Q: The target is a DUF2147 domain-containing protein from a Hyphomicrobiales bacterium: MKSVLKIGVGMMAGLVMSMGIAQAASVEGVWRTEKGWKIKMYKCGVSYCGRVVGGTTAKDVKNPNKALRSRKMVGVRMIWGMKKSGSGFAGKLYNPNDGKTYSGKMSKIKSNSLTLSGCAFGGLVCKGQIWRK

The starting antibody Fv, with heavy (H:) and light (L:) chains each numbered sequentially, is: VH: EVKLEESGGGLVQPGGSMKLSCAASGFTFSDHAMDWVRQSPEKGLEWVAEIDDEGNGYATNYAESVKGRFTISRDDSRSVVYLQMNNLKPEDTGIYYCTGVWSRYWGQGTTLTVSS VL: DIVLTQSPASLAVSLGQRATISCRASESVKKDGLNYLNWFQQKAGQPPKFLIYAAKKLASGVPARFSGSGSGTDFSLIIHPVEEDDTAVYFCQQRKDETVTFGGGTKLEIK

This is the structural model for those sequences.
Amino acid sequence: MKSVLKIGVGMMAGLVMSMGIAQAASVEGVWRTEKGWKIKMYKCGVSYCGRVVGGTTAKDVKNPNKALRSRKMVGVRMIWGMKKSGSGFAGKLYNPNDGKTYSGKMSKIKSNSLTLSGCAFGGLVCKGQIWRK
Amino acid sequence: EVKLEESGGGLVQPGGSMKLSCAASGFTFSDHAMDWVRQSPEKGLEWVAEIDDEGNGYATNYAESVKGRFTISRDDSRSVVYLQMNNLKPEDTGIYYCTGVWSRYWGQGTTLTVSS
Amino acid sequence: DIVLTQSPASLAVSLGQRATISCRASESVKKDGLNYLNWFQQKAGQPPKFLIYAAKKLASGVPARFSGSGSGTDFSLIIHPVEEDDTAVYFCQQRKDETVTFGGGTKLEIK
């Protein structure tokens, strides 16, 4: 669980059109992780995705596909399938620290913070990290 | 409501083959690993195989007793998981359960009997 | 593979009393602070039912008279007070790494 969430910082690009729009659009923008990485959250089809856009020079060295291990983490989609679930969002989270994909949740969503959680046991046991703008 | 429904069991002779199917509904199938677990009269529950979700590359894992003989696969567009069983042995006899979401959900099972 | 040994193989408990079922693992099922140990209840003619996960957490809809304890290699399922509806076989399962194993089961009867 602890190794699931280590990522960096960002800026709010996706909120320009929030006037008169449902609360679901509040997750868009560039968020900073506790480790300083910058993650851009954006709408991708019927769900939300997240891509590393800065704050790191790390490479994807633990990826299960050996051909991908030399790629830089900047440009990598780490979050996808985030759909409304209760008062937050649920989807998938790639963790480059162990190369595995986990169930993920976004909760406690505010204009300048949210909690991203990685989950084990098919989603039943979760550990959160606060992301900030 | 989550529903898992197995089919394809029956009577087969040693050395034969059988393919089981499990239709799933009530959850986002492509987001979760699926497993087969069997129950024999003498040994209780035995895990057989796992196939991971799309995000984990559909990675497969097998119990040692079935490696090389059994193949787990899935079709996410139809929400179905399969178990192809070749070179069947009498010790493969049992009730075969489809399970999902890390053993949270179980089907009713389908019975395989390997006997001459 | 991690071998799970359950004891006893069966027990009979009076209505209202305490039942304790043991599960011992041949090596630790703890990883990153979590015990990858689950419990299942199987009533006659039914598939197993998800009962307890992560050693101690109750699955949805499971009565509070069920509890789990233990860590690492030694685990217990406790039922108190035992009710008629608890007649079943109980299995532990570990799911720490890439292979999954079950205990041999413990049959609980109400006498």
């Amino acid at each position: 669980m602890k190794s699931v969430l280590k990522i960096g910082v960002g800026m709010m690009a996706g909120l320009v059109m929030s006037m008169g729009i449902a609360q679901a659009a509040s997750v868009e923008g560039v968020w900073r992780t506790e480790k300083g990485w910058k993650i851009k959250m954006y709408k991708c089809g019927v769900s939300y995705c997240g891509r590393v856009v800065g704050g790191t020079t790390a490479k994807d060295v633990k990826n299960p596909n050996k051909a991908l291990r030399s790629r830089k983490m900047v440009g990598v989609r780490m979050i996808w399938g985030m759909k409304k679930s209760g008062s937050g969002f649920a989807g998938k989270l790639y963790n480059p620290n162990d190369g595995k994909t986990y169930s993920g949740k976004m909760s406690k969503i505010k204009s300048n913070s949210l909690t991203l959680s990685g989950c084990a046991f098919g989603g039943l046991v979760c550990k959160g990290q606060i992301w900030r703008k | 409501e989550v529903k898992l429904e197995e089919s394809g069991g029956g009577l087969v002779q040693p050395g034969g083959s059988m393919k089981l199917s499990c239709a799933a509904s009530g959850f986002t199938f492509s987001d979760h690993a699926m497993d087969w677990v069997r129950q024999s009269p003498e040994k209780g529950l035995e895990w057989v195989a796992e196939i991971d979700d799309e995000g984990n590359g559909y990675a497969t894992n097998y119990a040692e007793s079935v490696k090389g003989r059994f193949t787990i696969s899935r079709d996410d567009s139809r929400s179905v998981v399969y178990l192809q069983m070749n070179n069947l042995k009498p010790e493969d006899t049992g009730i075969y359960y489809c399970t999902g979401v890390w053993s949270r959900y179980w089907g009713q099972g389908t019975t395989l009997t390997v006997s001459s | 593979d991690i071998v799970l040994t359950q004891s006893p193989a069966s027990l009979a408990v009076s209505l209202g009393q305490r039942a304790t079922i043991s599960c011992r693992a041949s090596e630790s099922v703890k990883k990153d602070g979590l015990n990858y140990l689950n419990w299942f209840q199987q009533k006659a003619g039914q598939p197993p039912k998800f009962l307890i996960y992560a050693a101690k957490k109750l699955a949805s809809g499971v009565p509070a008279r069920f509890s789990g304890s233990g860590s690492g290699t030694d685990f217990s399922l406790i039922i108190h007070p035992v009710e008629e509806d608890d007649t079943a076989v109980y299995f532990c399962q570990q799911r720490k790494d890439e292979t999954v194993t079950f205990g041999g089961g413990t049959k609980l009867e109400i006498k």

A: Every structure and binding effect here is computed, not measured.

Q: Is it correct that L:Y53Q with L:A54F is predicted to outperform the starting design?

A: Incorrect; it falls far behind. Originally, framework residue L:Y53 rests against target F121, L124 and V125, and L:A54 against F121. The candidate has no reliable pose, so lost aromatic packing and crowding by phenylalanine are only possible explanations.

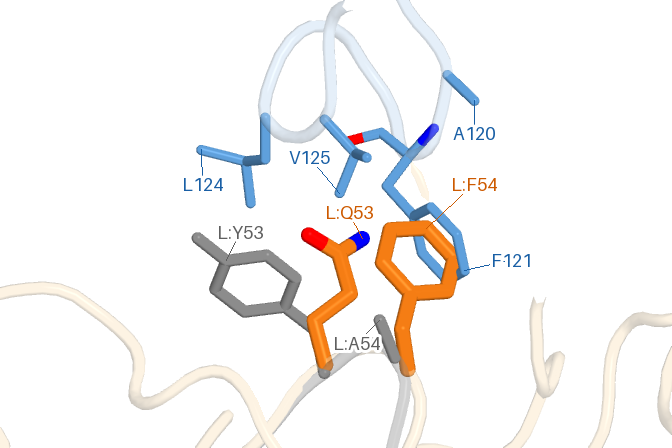
L:Y53Q and L:A54F overlaid on the earlier pose near target F121, L124 and V125, with old side chains gray, new ones orange and target residues blue. Dashes in these pictures mark polar contacts in a single prediction; only those that persist from model to model count as bonds in the text.

Q: What happens to predicted binding with L:L34T and L:A54V?

A: It probably stays level. In CDR-L1, L:T34 trades leucine's packing on target F121 and V125 for a hydrogen bond to K127, while L:V54 only grazes V125. The pose shifts, and gains and losses may cancel.

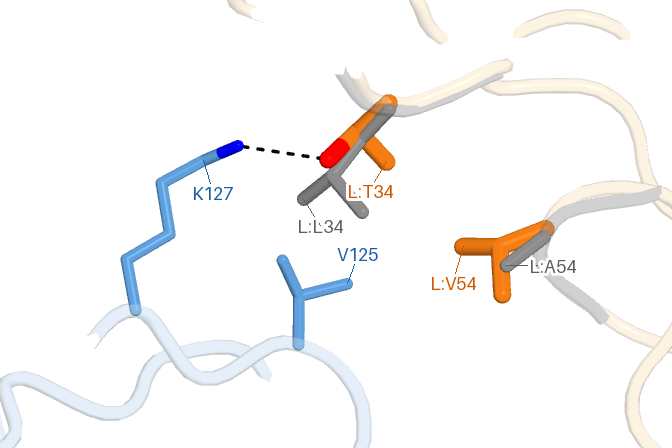
L:L34T and L:A54V near target V125 and K127, with the old binder overlaid on the new pose.

Q: Is L:L34A with L:Y36F expected to bind more tightly?

A: No, far less tightly. Both original residues touch target F121, and L:L34 also meets V125. No dependable pose emerges; the smaller alanine or the missing tyrosine hydroxyl could be responsible.

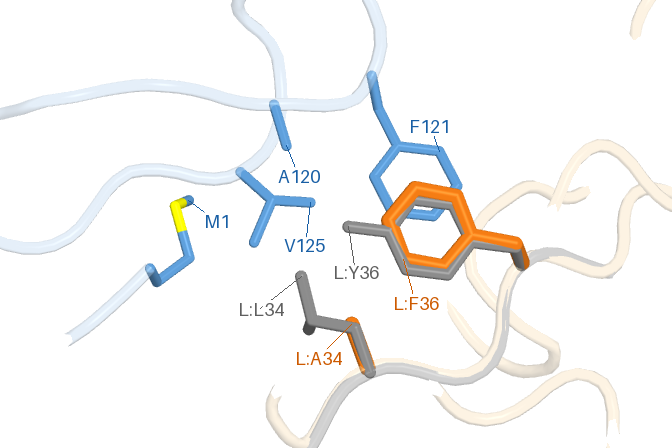
L:L34A and L:Y36F overlaid on the earlier pose near target F121 and V125.

Q: Is H:G55A with L:L34I predicted to outperform the starting design?

A: It is, and both edits carry forward. In CDR-H2, H:A55 replaces glycine's backbone hydrogen bond to target T101 with packing against K92 and T101. L:I34 keeps V125 but leaves F121. H:D31 takes over the K92 salt bridge from H:D53. The added methyl may improve the fit, though neither edit is isolated.

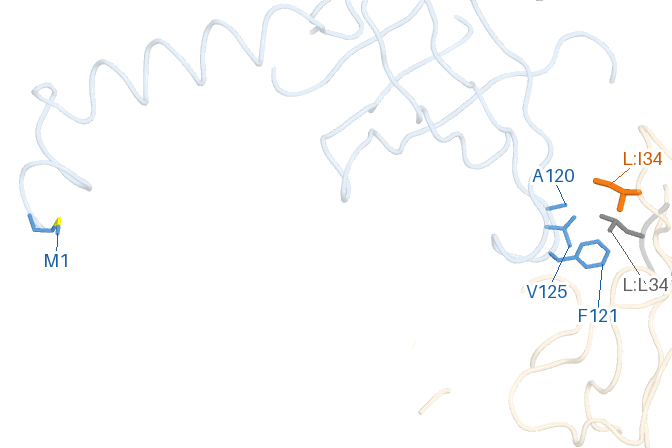
L:L34I near target A120, F121 and V125.

Q: What does the model expect from adding H:D52E and L:D32F?

A: Binding probably improves, making this the best design so far. H:E52 preserves the salt bridge to target K100. L:D32 only brushed target K127, whereas L:F32 lies against the target's loop residues N97 and D98. L:N38 gains contact with F121 as L:Y53 and L:A54 lose it. The ring's broad surface plausibly helps.

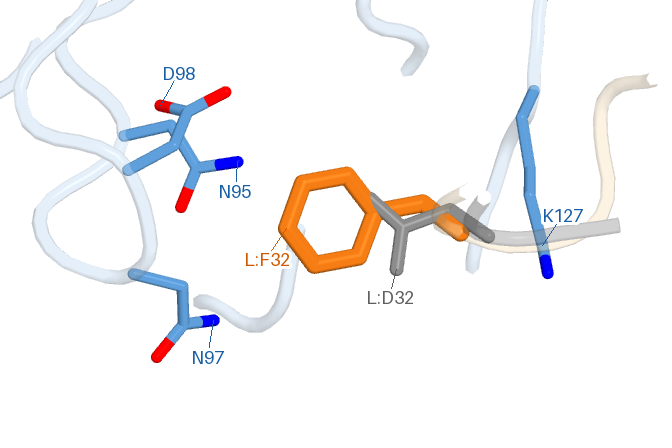
L:D32F near target N95, N97, D98 and K127.

Q: Does reverting with H:E52D and H:A55G tighten predicted binding?

A: No, it weakens it greatly. H:D52 still pairs with target K100, but H:G55 merely skims W80 and T101, where alanine sat against T101. Even a regained H:D53 salt bridge to K92 does not compensate, suggesting that the methyl matters.

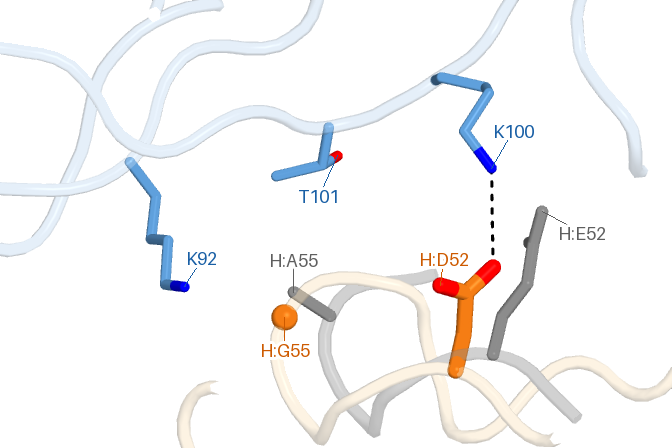
H:E52D and H:A55G near target K92, K100 and T101.

Q: Is H:V101L with L:R95F expected to beat the best design so far?

A: No, it underperforms. These CDR3 positions had little target contact; now H:L101 meets target G122 and L:F95 meets F121. However, the pose shifts, separating L:I34 from V125 and L:N38 from F121, while L:F32 picks up the target's N-terminal residues. The extra bulk may displace better packing.

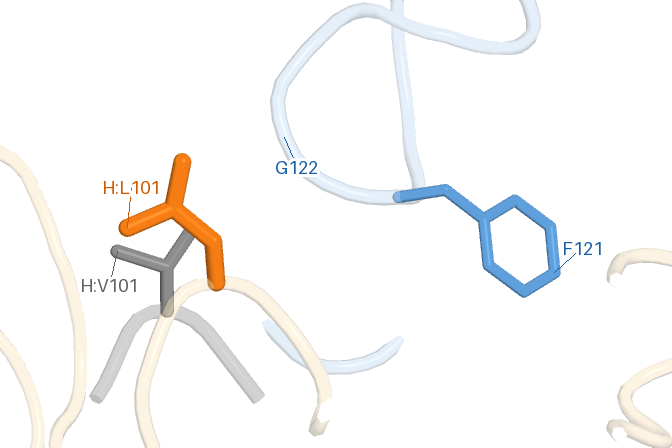
H:V101L near target F121 and G122.

Q: How does predicted binding respond to H:H32T and H:A55T?

A: It probably stays level. H:T32 loses histidine's faint contact with target G122, and H:T55 sits against T101 as alanine did. Although H:D31 loses its salt bridge to K92, a slightly larger side chain at H:55 seems tolerated.

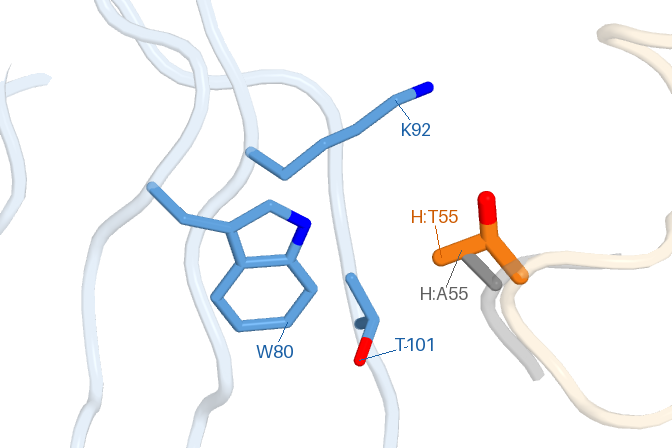
H:A55T near target W80, K92 and T101.

Q: Is L:F32S with L:E98D modelled as binding more tightly?

A: No, less tightly. L:S32 gives up the ring's contact with target N97 and D98 for a backbone hydrogen bond to K127. In CDR-L3, L:D98 retains the salt bridge to target K100, so losing the ring seems the likelier cause.

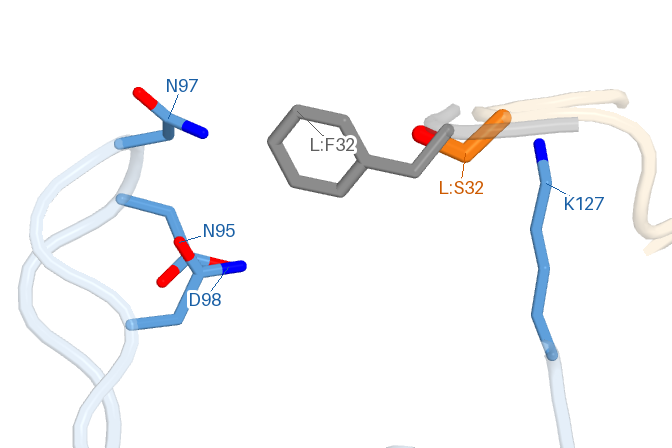
L:F32S near target N95, N97, D98 and K127.

Q: Is it correct that H:R104M with L:Y53N outperforms the best design so far in the predictions?

A: Incorrect; it does worse. H:M104 touches target L124 as arginine did, but L:N53 abandons L124 and V125 for F121. A small polar residue probably covers that hydrophobic pair poorly, though losing arginine could also contribute.

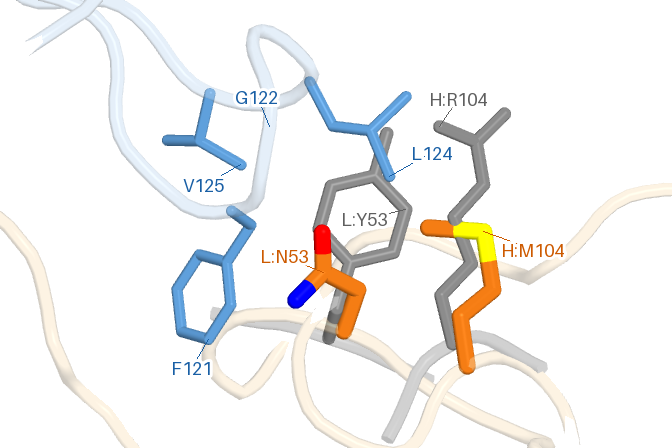
H:R104M and L:Y53N near target F121, G122, L124 and V125.

Q: What is predicted for H:E52R with L:Y53W?

A: Binding probably deteriorates sharply, and no credible pose is found. Arginine puts a positive charge where H:E52 paired with target K100, and tryptophan enlarges the ring beside L124 and V125. Repulsion, crowding or both might explain it.

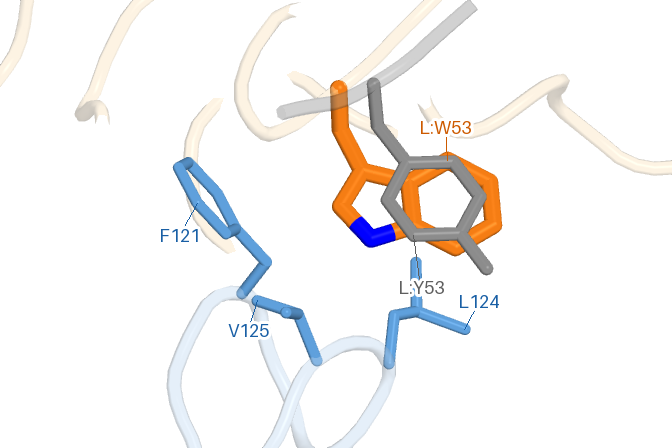
L:Y53W overlaid on the earlier pose near target F121, L124 and V125.

Q: Should H:E52N with L:E98D bind more tightly, according to the model?

A: Yes, and both edits are kept. H:N52 loses the salt bridge to target K100 and makes no lasting target contact, while L:D98 maintains its own bridge to that lysine. The contacts do not explain the gain, but one acidic partner for K100 appears sufficient.

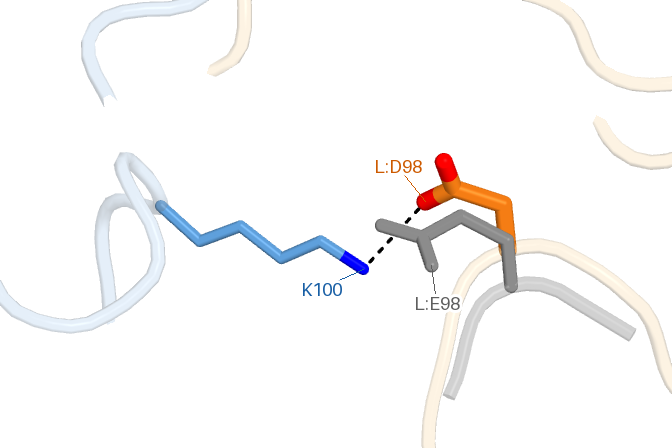
L:E98D near target K100.

Q: Is H:D31S with H:N56D predicted to outperform the best design so far?

A: No, it trails badly. H:S31 loses the salt bridge to target K92. H:D56 pairs with K92 instead, giving up asparagine's packing on T101 and hydrogen bond to its backbone; H:A55 also leaves T101. Aspartate lacks the amide's hydrogen-bond donor, which may matter beside this strand.

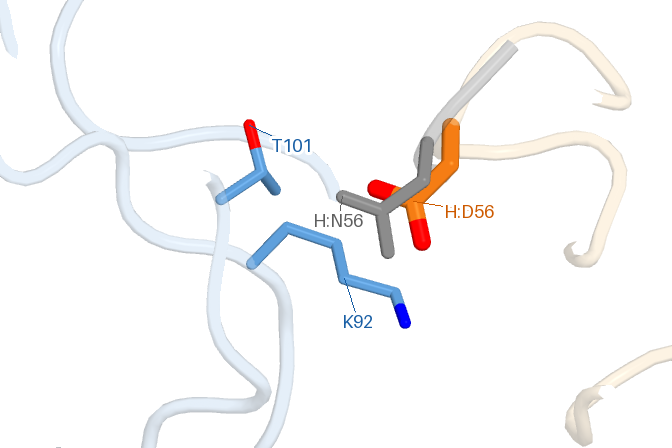
H:N56D near target K92 and T101, with the old binder overlaid on the new pose.

Q: What happens to computed binding with H:N56D and H:R104W?

A: It probably deteriorates greatly. The edits replace the asparagine holding target T101 and the arginine lying against L124, and the resulting pose is too uncertain to interpret. Both candidates with H:N56D fare badly, implicating it without isolating it.

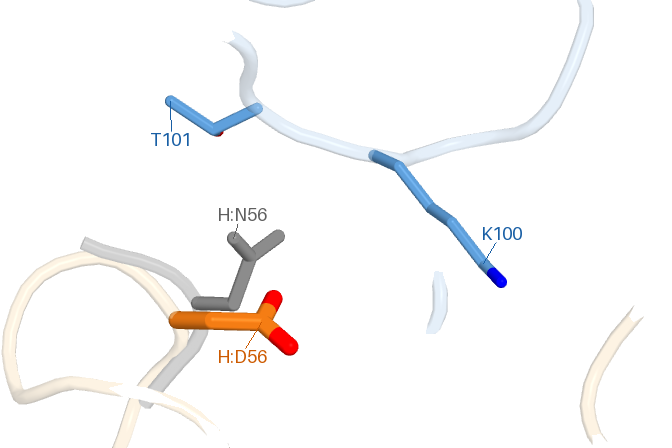
H:N56D overlaid on the earlier pose near target K100 and T101.

Q: Is H:A33P with L:V100I expected to bind more tightly?

A: Yes, and both edits stay. Neither position, in CDR-H1 and CDR-L3 respectively, steadily touches the target before or after, so contacts offer no explanation. Proline might stiffen its loop, or isoleucine improve internal packing.

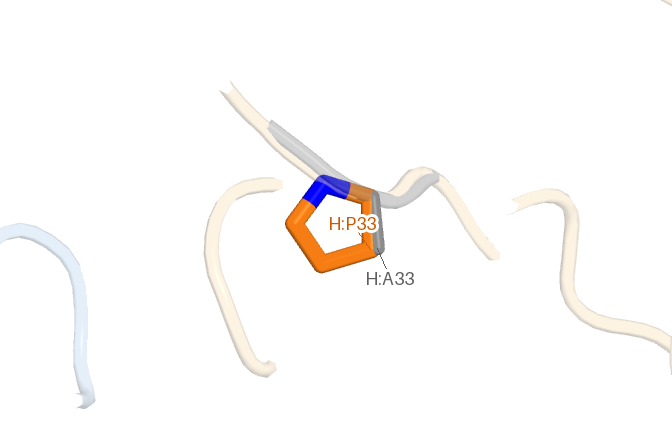
H:A33P, with the old binder overlaid on the new pose and no target residue close enough to show.

Q: Which design is best overall?

A: That last candidate, carrying H:A33P, H:D52N, H:G55A, L:D32F, L:L34I, L:E98D and L:V100I. It is predicted to bind far better than the start, with a confidently modelled interface: VH: EVKLEESGGGLVQPGGSMKLSCAASGFTFSDHPMDWVRQSPEKGLEWVAEINDEANGYATNYAESVKGRFTISRDDSRSVVYLQMNNLKPEDTGIYYCTGVWSRYWGQGTTLTVSS VL: DIVLTQSPASLAVSLGQRATISCRASESVKKFGINYLNWFQQKAGQPPKFLIYAAKKLASGVPARFSGSGSGTDFSLIIHPVEEDDTAVYFCQQRKDDTITFGGGTKLEIK

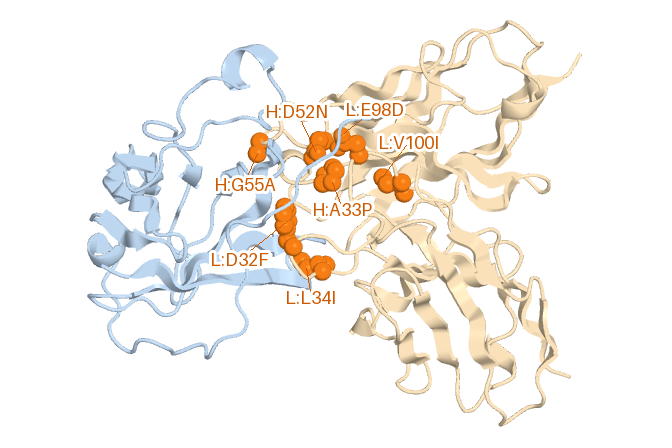
The final complex, with the target pale blue, the binder pale orange and side chains differing from the start as orange spheres.

Q: What does this target want from a binder?

A: The predictions favor covering its hydrophobic patch, with the caveat that every edit is judged in a pair. H:W102, H:R104, L:Y36 and L:N38 surround target F121, while tyrosine at L:53 covers L124 and V125, and isoleucine at L:34 meets V125 and K127. An aromatic ring at L:32 suits the target's N97–D98 loop.

On the polar side, they favor acids at H:31 and L:98 for target K92 and K100, a small side chain such as alanine at H:55, and asparagine at H:56 for the T101 backbone. H:52 can be neutral.

They argue against replacing L:Y53 or H:R104, shrinking L:34 to alanine or L:32 to serine, restoring glycine at H:55, placing aspartate at H:56 or arginine at H:52, and enlarging H:101 and L:95 together.